User: The target is a septum formation-related domain-containing protein from Actinomycetes: MSLPLPRRLALAAAVATLAGGLSGCSLLPLGNNTSAFTMEVGQCVQVPDGDRVSRFETTECTAEHDAEVFHILKLTDSELPPESDLKEKAGNECADAFEGYIGTAYEESSLDIYTTYPTKTTWAIGDREVVCMATPLDHSKLTSSVKDSGM

The starting binder is a nanobody, numbered sequentially along its chain: EVQLVESGGGLVEAGGSLRLSCVASGLTFSRYSMAWFRQVPGQEREFVSHISNTGRSIYYADSVKGRFTISRDNAKNAMYLQMNELKPDDTAVYYCAALFGLGFRGLRPNDYTFWGQGTQVTVSS

The two are predicted to dock like this:
Amino acid sequence: MSLPLPRRLALAAAVATLAGGLSGCSLLPLGNNTSAFTMEVGQCVQVPDGDRVSRFETTECTAEHDAEVFHILKLTDSELPPESDLKEKAGNECADAFEGYIGTAYEESSLDIYTTYPTKTTWAIGDREVVCMATPLDHSKLTSSVKDSGM
Amino acid sequence: EVQLVESGGGLVEAGGSLRLSCVASGLTFSRYSMAWFRQVPGQEREFVSHISNTGRSIYYADSVKGRFTISRDNAKNAMYLQMNELKPDDTAVYYCAALFGLGFRGLRPNDYTFWGQGTQVTVSS
């Protein structure tokens, strides 16, 4: 009685195909990219051109890269704060965390800070993160981690 | 309350010079990048020049390179724009603006959090 089930479907189980396999990542627009609200401290990234940055391409810190994540603040507000408050909070949080990661006070560093924070759109889908990234003042590429670099 | 107050605008003949000042209060000035923007009525604000919090990174719009010099004095909470070789096309309201960090580029008005009220510069031909 058991036609061993329709092997037929089993193959379709190429399921994994949803897997689309070529890598699960290729089914997402991001591939090996990371969105702003899935970042981790120590990640080295390329920063895309444009006004809205919703994802970053991660790289090895020994490869050329634009920025390194040095701090992340999880917002606990019930509603998205006004943008001006969010910008100010993000700036202060990132500046306060900078020396502990880099080894030089922000005001004396050859690095600057690039921040991202939730927008109305990303907040609606669960984004609660302020991401602090270090990037060279002169817009050159980094080729190593800036952690404890004294830069 | 953050305040940025521009001064030094006025009327000058073409080829002349002016020095604009922007004095800031209510913020930790040495943590902010600063910029000058200018605006002609009916047009969008135009980037003029930017200076990083340390003063070690400076940008100019192509239209002012070689004629304008931005500087800052963090001990005085002040930023300056020395404007030489002024042209009638430099006539505008000049705004001081402050941004925490560079926002990666720091060239767009929407990157900036705090703005001054502006000072009028008029260059007669």
């Amino acid at each position: 009685m058991s036609l061993p089930l329709p092997r037929r479907l089993a193959l379709a189980a190429a399921v994994a195909t949803l897997a689309g396999g070529l890598s699960g990542c290729s089914l997402l627009p991001l591939g090996n990219n990371t969105s702003a609200f899935t970042m981790e401290v120590g990640q080295c990234v390329q920063v895309p051109d444009g006004d809205r940055v919703s994802r970053f391409e991660t790289t090895e810190c020994t490869a050329e890269h634009d920025a390194e994540v040095f701090h992340i603040l999880k917002l606990t507000d019930s509603e998205l704060p006004p943008e001006s408050d969010l910008k100010e909070k993000a700036g202060n949080e990132c500046a306060d965390a900078f020396e502990g990661y880099i080894g030089t006070a922000y005001e004396e560093s050859s690095l600057d800070i690039y921040t991202t924070y939730p927008t109305k759109t990303t907040w609606a889908i669960g984004d609660r993160e302020v991401v602090c990234m270090a990037t060279p003042l002169d817009h050159s590429k980094l080729t190593s981690s800036v952690k404890d670099s004294g830069m | 309350e953050v305040q940025l107050v521009e001064s030094g605008g006025g009327l000058v003949e073409a080829g002349g010079s002016l020095r604009l000042s922007c004095v800031a209060s209510g913020l930790t000035f040495s943590r902010y990048s600063m910029a000058w923007f200018r605006q002609v009525p009916g047009q969008e604000r135009e980037f003029v020049s930017h200076i990083s919090n340390t003063g070690r990174s400076i940008y100019y719009a192509d239209s002012v390179k070689g004629r304008f010099t931005i500087s800052r004095d963090n001990a005085k909470n002040a930023m300056y724009l020395q404007m030489n070789e002024l042209k009638p096309d430099d006539t505008a309201v000049y705004y001081c603006a402050a941004l925490f960090g560079l926002g990666f580029r720091g060239l767009r008005p929407n990157d900036y959090t705090f703005w001054g009220q502006g000072t009028q510069v008029t260059v007669s031909s």

How does it sit?

Reply: The complexes are modelled, so every structure and binding outcome here is a prediction. In CDR1, R31 forms salt bridges with target D96 and E107. CDR2 hydrogen-bonds to target loops at E108, S109, L137 and H139. In CDR3, F100 rests against target G91, A95, Y106 and I113, while R108 pairs with target D51.

User: Is this binder improved by T54→N?

Reply: It appears so, with a large predicted gain. In CDR2, T54 only grazes the target, whereas N54 hydrogen-bonds to the backbone of target E107 and S109, although binder R56 loses its bond to S109. The longer amide probably reaches backbone groups that threonine cannot. This mutant becomes the incumbent, the best design so far.

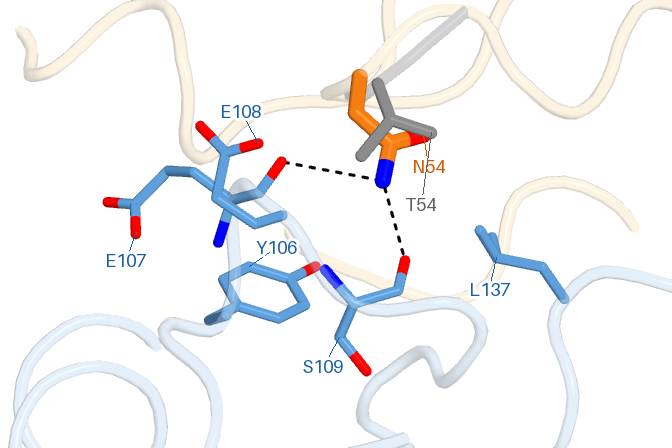
T54→N beside target E107 and S109, with the old side chain gray, the new one orange and target residues blue. Only one of the repeated predictions is pictured each time, with dashes for its possible hydrogen bonds; a bond that most other predictions lack is treated as absent in the text.

User: Up, down or flat: how do L99→A, G106→R, L107→Y and T113→I together affect binding?

Reply: Up, the prediction says. Among these CDR3 positions, 99 and 106 make no lasting contact before or after. Binder Y107 gains a hydrogen bond to target H139 as Y59 loses one. Binder I113 packs against target helix residues K87 and E88, where threonine only brushed K87. Covering their aliphatic stems may help, but no edit is isolated. All four carry forward.

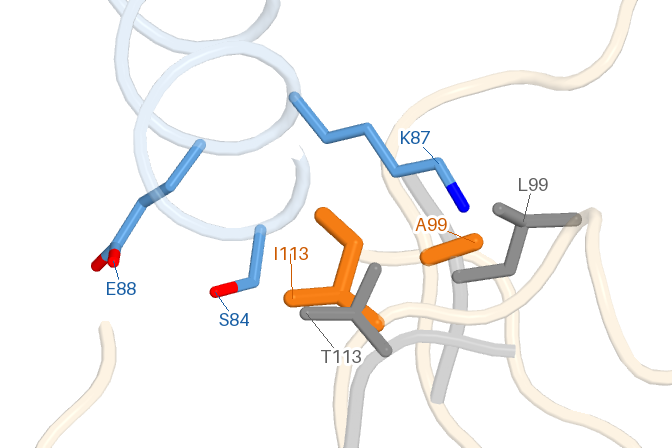
T113→I and L99→A, with target S84, K87 and E88.

User: With I58→T, F100→L and R106→L, would one expect predicted binding to fall below the incumbent's?

Reply: No, better binding is predicted. Position 58 in CDR2 stays out of contact. In CDR3, L100 keeps phenylalanine's contacts with target G91 and N92 and trades E88 for target Y106, while binder L106 now meets target H139. Binder G101 gains a backbone bond with target T115, and R31 bonds to target N92. The loop may seat better, though credit belongs to the set, which becomes the incumbent.

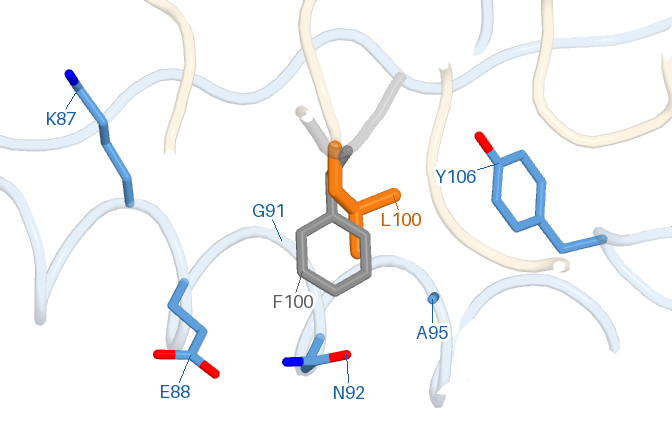
F100→L among target E88, G91, N92 and Y106.

User: Describe how a mutant with S30→R, Y59→H and L100→H binds compared with the incumbent.

Reply: It is predicted to bind more weakly. R30 in CDR1 gains a salt bridge with target E107, but H59 in CDR2 lacks tyrosine's hydrogen bonds to target L137 and H139. H100 bonds to target N92 but leaves target Y106, and binder G101 loses its backbone bond. The losses seem to outweigh the new polar contacts, so the incumbent stays.

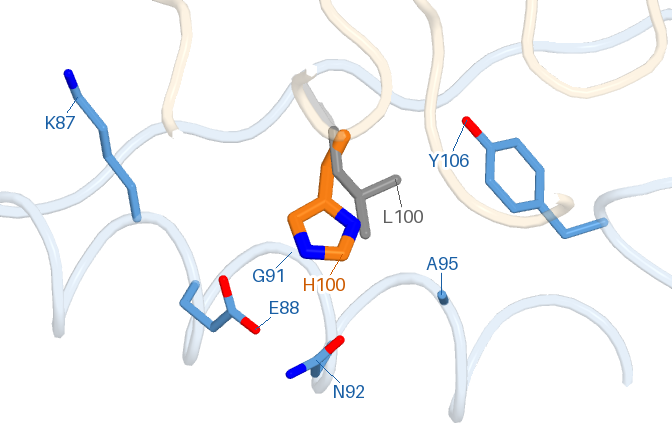
L100→H near target G91, N92 and Y106.

User: Do Y32→F, N54→S and D111→L improve the binder?

Reply: It appears not; predicted binding is about the same. Position 32 in CDR1 and position 111 in CDR3 are marginal to the interface either way. S54 loses asparagine's backbone bonds, while binder R31, L100 and F104 gain packing on target E107, A95 and Y114, respectively. That may compensate, so the N54 bonds are not indispensable in every setting. The edits are dropped.

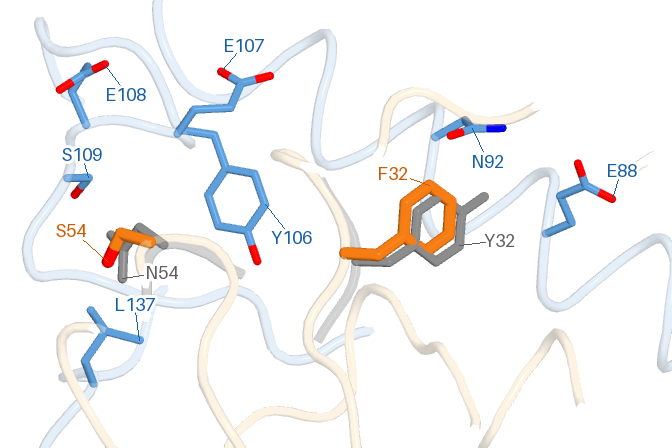
N54→S and Y32→F, with target E88, N92, E107 and S109.

User: Up, down or flat for R105→H?

Reply: Flat, as modelled. In CDR3, R105 hydrogen-bonds to target Y114 and the backbone of P48 and G50. Histidine keeps only the packing on Y114, and binder R108 loses its salt bridge with target D51. These polar contacts may be worth little because water competes for them. The incumbent keeps R105.

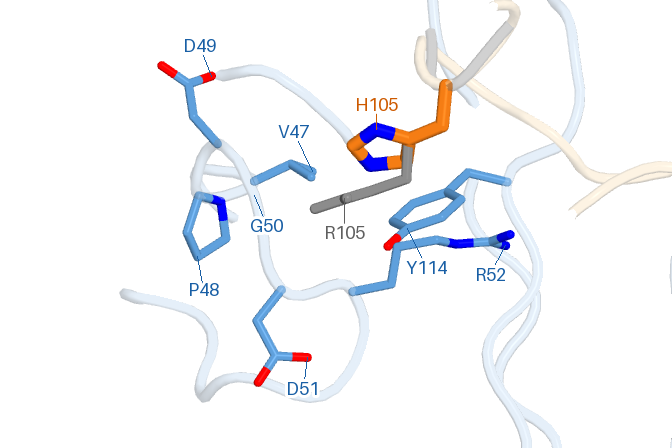
R105→H beside target P48, G50, D51 and Y114.

User: Would one expect N54→T, L100→F, L102→S and L106→G to weaken predicted binding?

Reply: Yes, predicted binding is much weaker. T54 gives up the bonds to target E107 and S109. In CDR3, F100 misses target Y106 and G106 leaves target H139. S102 bonds to target D112 and H139, but binder residues 101 to 103 lose their backbone pairing with target I113 and T115. Both loops seem to loosen, and the set is rejected.

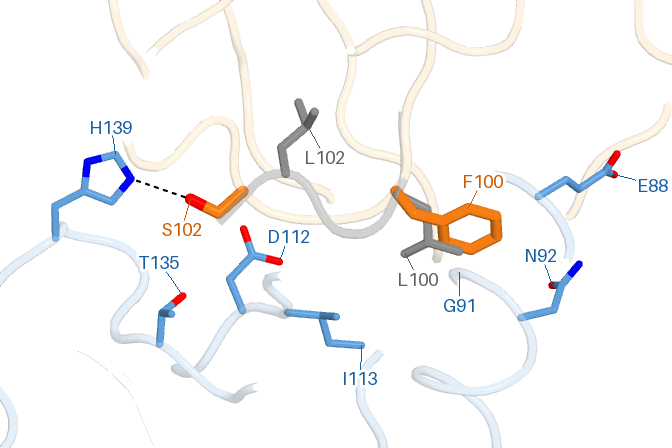
L100→F and L102→S, with target G91, N92, D112, I113 and H139.

User: How does N54→F compare with the incumbent?

Reply: Its predicted binding is weaker. The ring packs on target Y106 and E107 but cannot make the amide's hydrogen bonds. Binder L100 also loses contact with target N92 and Y106, and L102 loses its backbone bond. Bulk in CDR2 may therefore disturb CDR3. N54 stays.

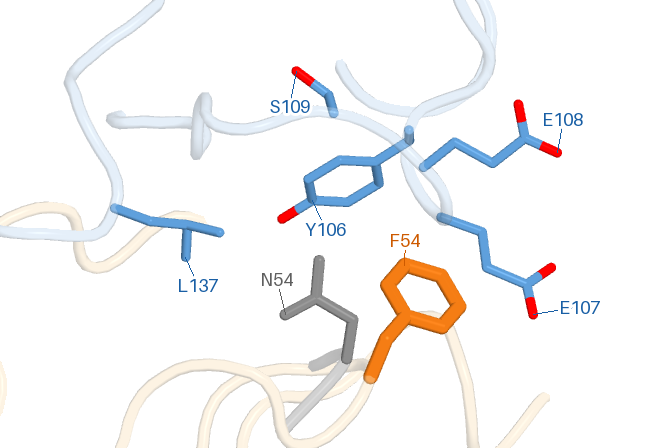
N54→F beside target Y106, E107 and S109.

User: Does S30→R alone improve the binder?

Reply: It appears not; the prediction hardly changes. Serine skims target E107, and arginine packs against it, this time without a salt bridge. Extra contact at this edge of CDR1 seems to add little, and the edit is dropped. This also suggests that the earlier setback with R30 owes more to the edits at 59 and 100.

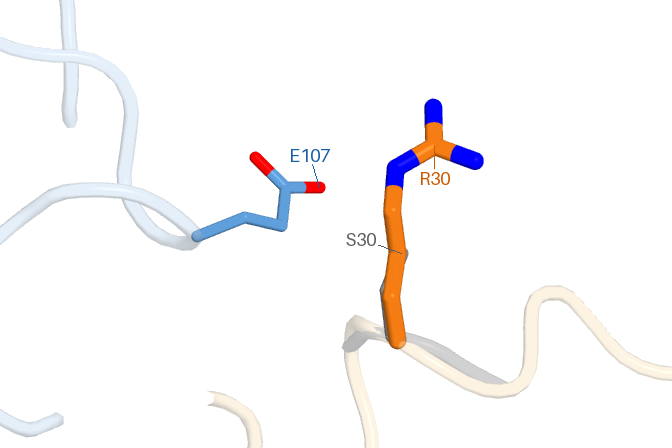
S30→R next to target E107.

User: Is binding up, down or flat with R31→L?

Reply: It is predicted to be flat. Leucine gives up the salt bridges to target D96 and E107 and the hydrogen bond to N92. It packs on target Y106 and E107 instead, while binder S30 bonds to E107. Packing can apparently stand in for charge pairing here. R31 is retained.

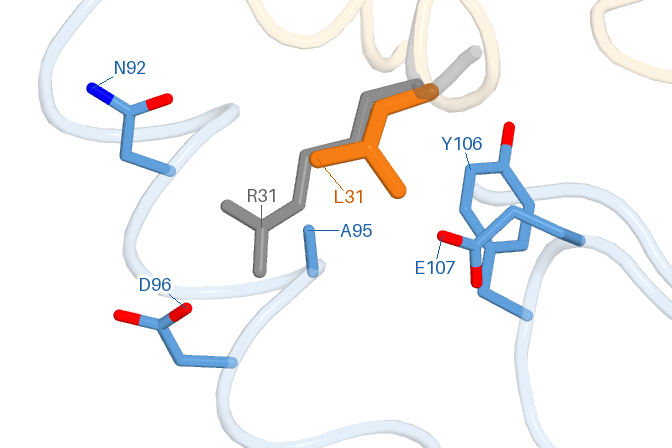
R31→L among target N92, D96, Y106 and E107.

User: Are N53→D, G103→K, N110→Y and Y112→G predicted to weaken binding?

Reply: Yes, predicted binding is far weaker, and the model finds no reliable placement, so the new contacts are unknown. In the incumbent, N53 in CDR2 touches target Y106. In CDR3, G103 pairs with the backbone of target I113, N110 bonds through its backbone to target K87, and Y112 grazes K87. Lysine may crowd the pairing, or aspartate may be repelled by the acidic surface, but neither is isolated. None carries forward.

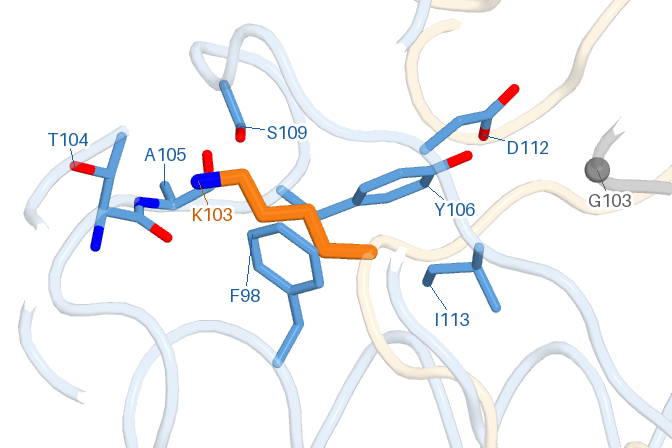
G103→K laid onto the incumbent's pose, near target Y106, D112 and I113.

User: Describe binding with R31→T, S57→T and L100→G.

Reply: It is predicted to be far weaker, with no trustworthy pose. The edits remove R31's charge, add a branch where S57 in CDR2 meets target L137, and strip away the side chain that covers target G91, N92 and Y106. Since leucine is tolerated at 31, lost charge alone is an unlikely explanation. A gap at 100 is plausible but unproven. The incumbent stands.

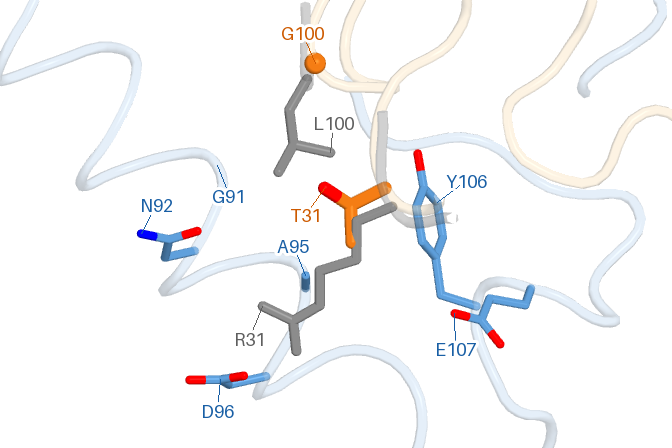
R31→T and L100→G, with target G91, N92, D96, Y106 and E107.

User: Is the binder improved by L102→P, D111→T and I113→V?

Reply: It appears not; predicted binding worsens. All three lie in CDR3. Proline has no backbone NH, and the bond from 102 to target I113 disappears, along with binder G101's bond to target T115. The shorter V113 keeps target K87 but loses E88, while position 111 still only brushes K87. Disrupted pairing and thinner packing may both contribute, and the set is dropped.

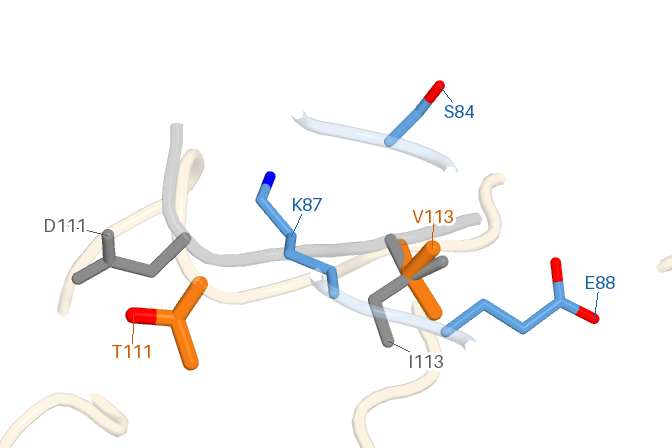
I113→V and D111→T, with target S84, K87 and E88.

User: Up, down or flat with G101→P, R108→Q and Y112→D?

Reply: Far down, by prediction, and this CDR3 mutant cannot be placed with confidence. Proline would constrain the backbone where G101 pairs with target T115. Glutamine cannot make R108's salt bridge to target D51, and aspartate replaces a tyrosine that hardly reaches target K87. That bridge is lost harmlessly with R105→H, which makes proline a likelier suspect. The incumbent is unchanged.

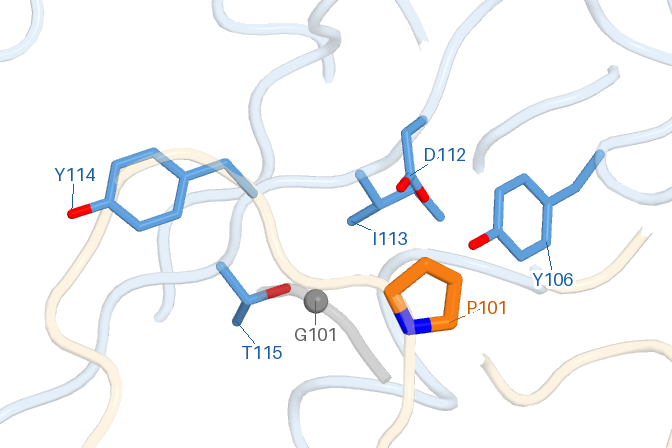
G101→P laid onto the incumbent's pose, near target I113, Y114 and T115.

User: Is the G101→Y mutant expected to bind less well than the incumbent?

Reply: Yes, far less well in the prediction. Tyrosine packs against target A90, G91, C94, Y106, I113 and T115, and hydrogen-bonds to the helix backbone. Yet the backbone pairing with T115 is gone, and binder L100 loses target N92 and Y106. Glycine probably lets CDR3 lie close to the strand, a fit the added contacts cannot replace. G101 stays.

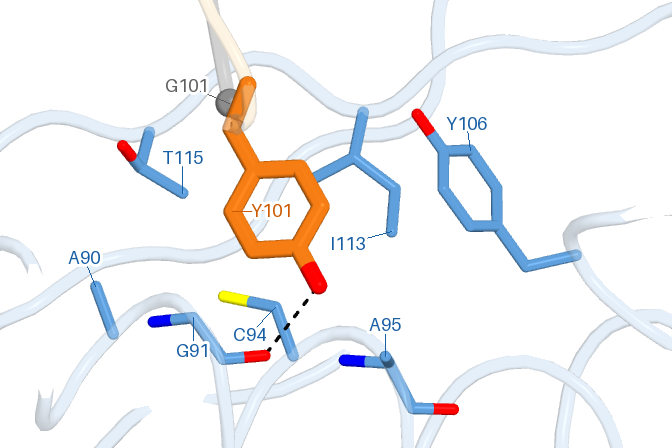
G101→Y among target G91, C94, A95, Y106, I113 and T115.

User: How does a mutant with N54→F, L100→H, L102→I and D111→L compare?

Reply: It is predicted to bind far more weakly. F54 again trades hydrogen bonds for packing, H100 misses target Y106, and I102 loses the backbone bond to target I113. Position 111 remains peripheral. The drop exceeds that of N54→F alone, suggesting that the CDR3 edits add to the damage. The set is rejected.

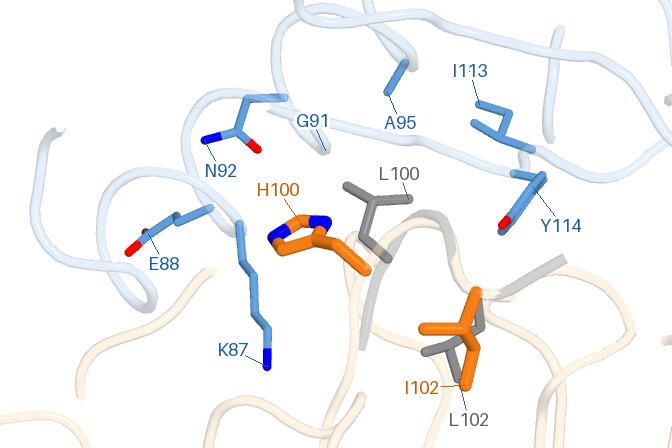
L100→H and L102→I, with target G91, N92, I113 and Y114.

User: Which design comes out best, and what does this target want?

Reply: The best carries T54→N, I58→T, L99→A, F100→L, G106→L, L107→Y and T113→I. It has a confidently modelled interface and is predicted to bind far better than the start: EVQLVESGGGLVEAGGSLRLSCVASGLTFSRYSMAWFRQVPGQEREFVSHISNNGRSTYYADSVKGRFTISRDNAKNAMYLQMNELKPDDTAVYYCAAALGLGFRLYRPNDYIFWGQGTQVTVSS

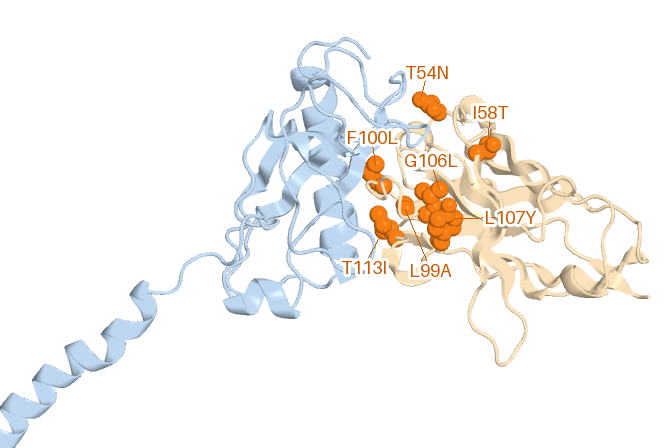
The final complex, with the target pale blue, the binder pale orange and side chains that differ from the start as orange spheres.

The predictions favor a CDR3 whose residues 101 to 103 pair, backbone to backbone, with the target strand at I113 and T115. Glycine at 101 has the most direct support. Leucine at 100 against the target helix and Y106, leucine at 102, glycine at 103 and isoleucine at binder 113 also look preferable, though that evidence comes from combined edits.

In CDR2, the predictions favor asparagine at 54 to bond with the backbone of target E107 and S109, and probably tyrosine at 59 beside target L137 and H139. Charge matters less than this acidic surface suggests, since adding arginine at 30, or replacing it with leucine at 31 or histidine at 105, changes little. Avoid aromatic bulk at 54 and 101, and be wary of proline in the pairing segment, because added contacts do not appear to make up for a poorly seated loop.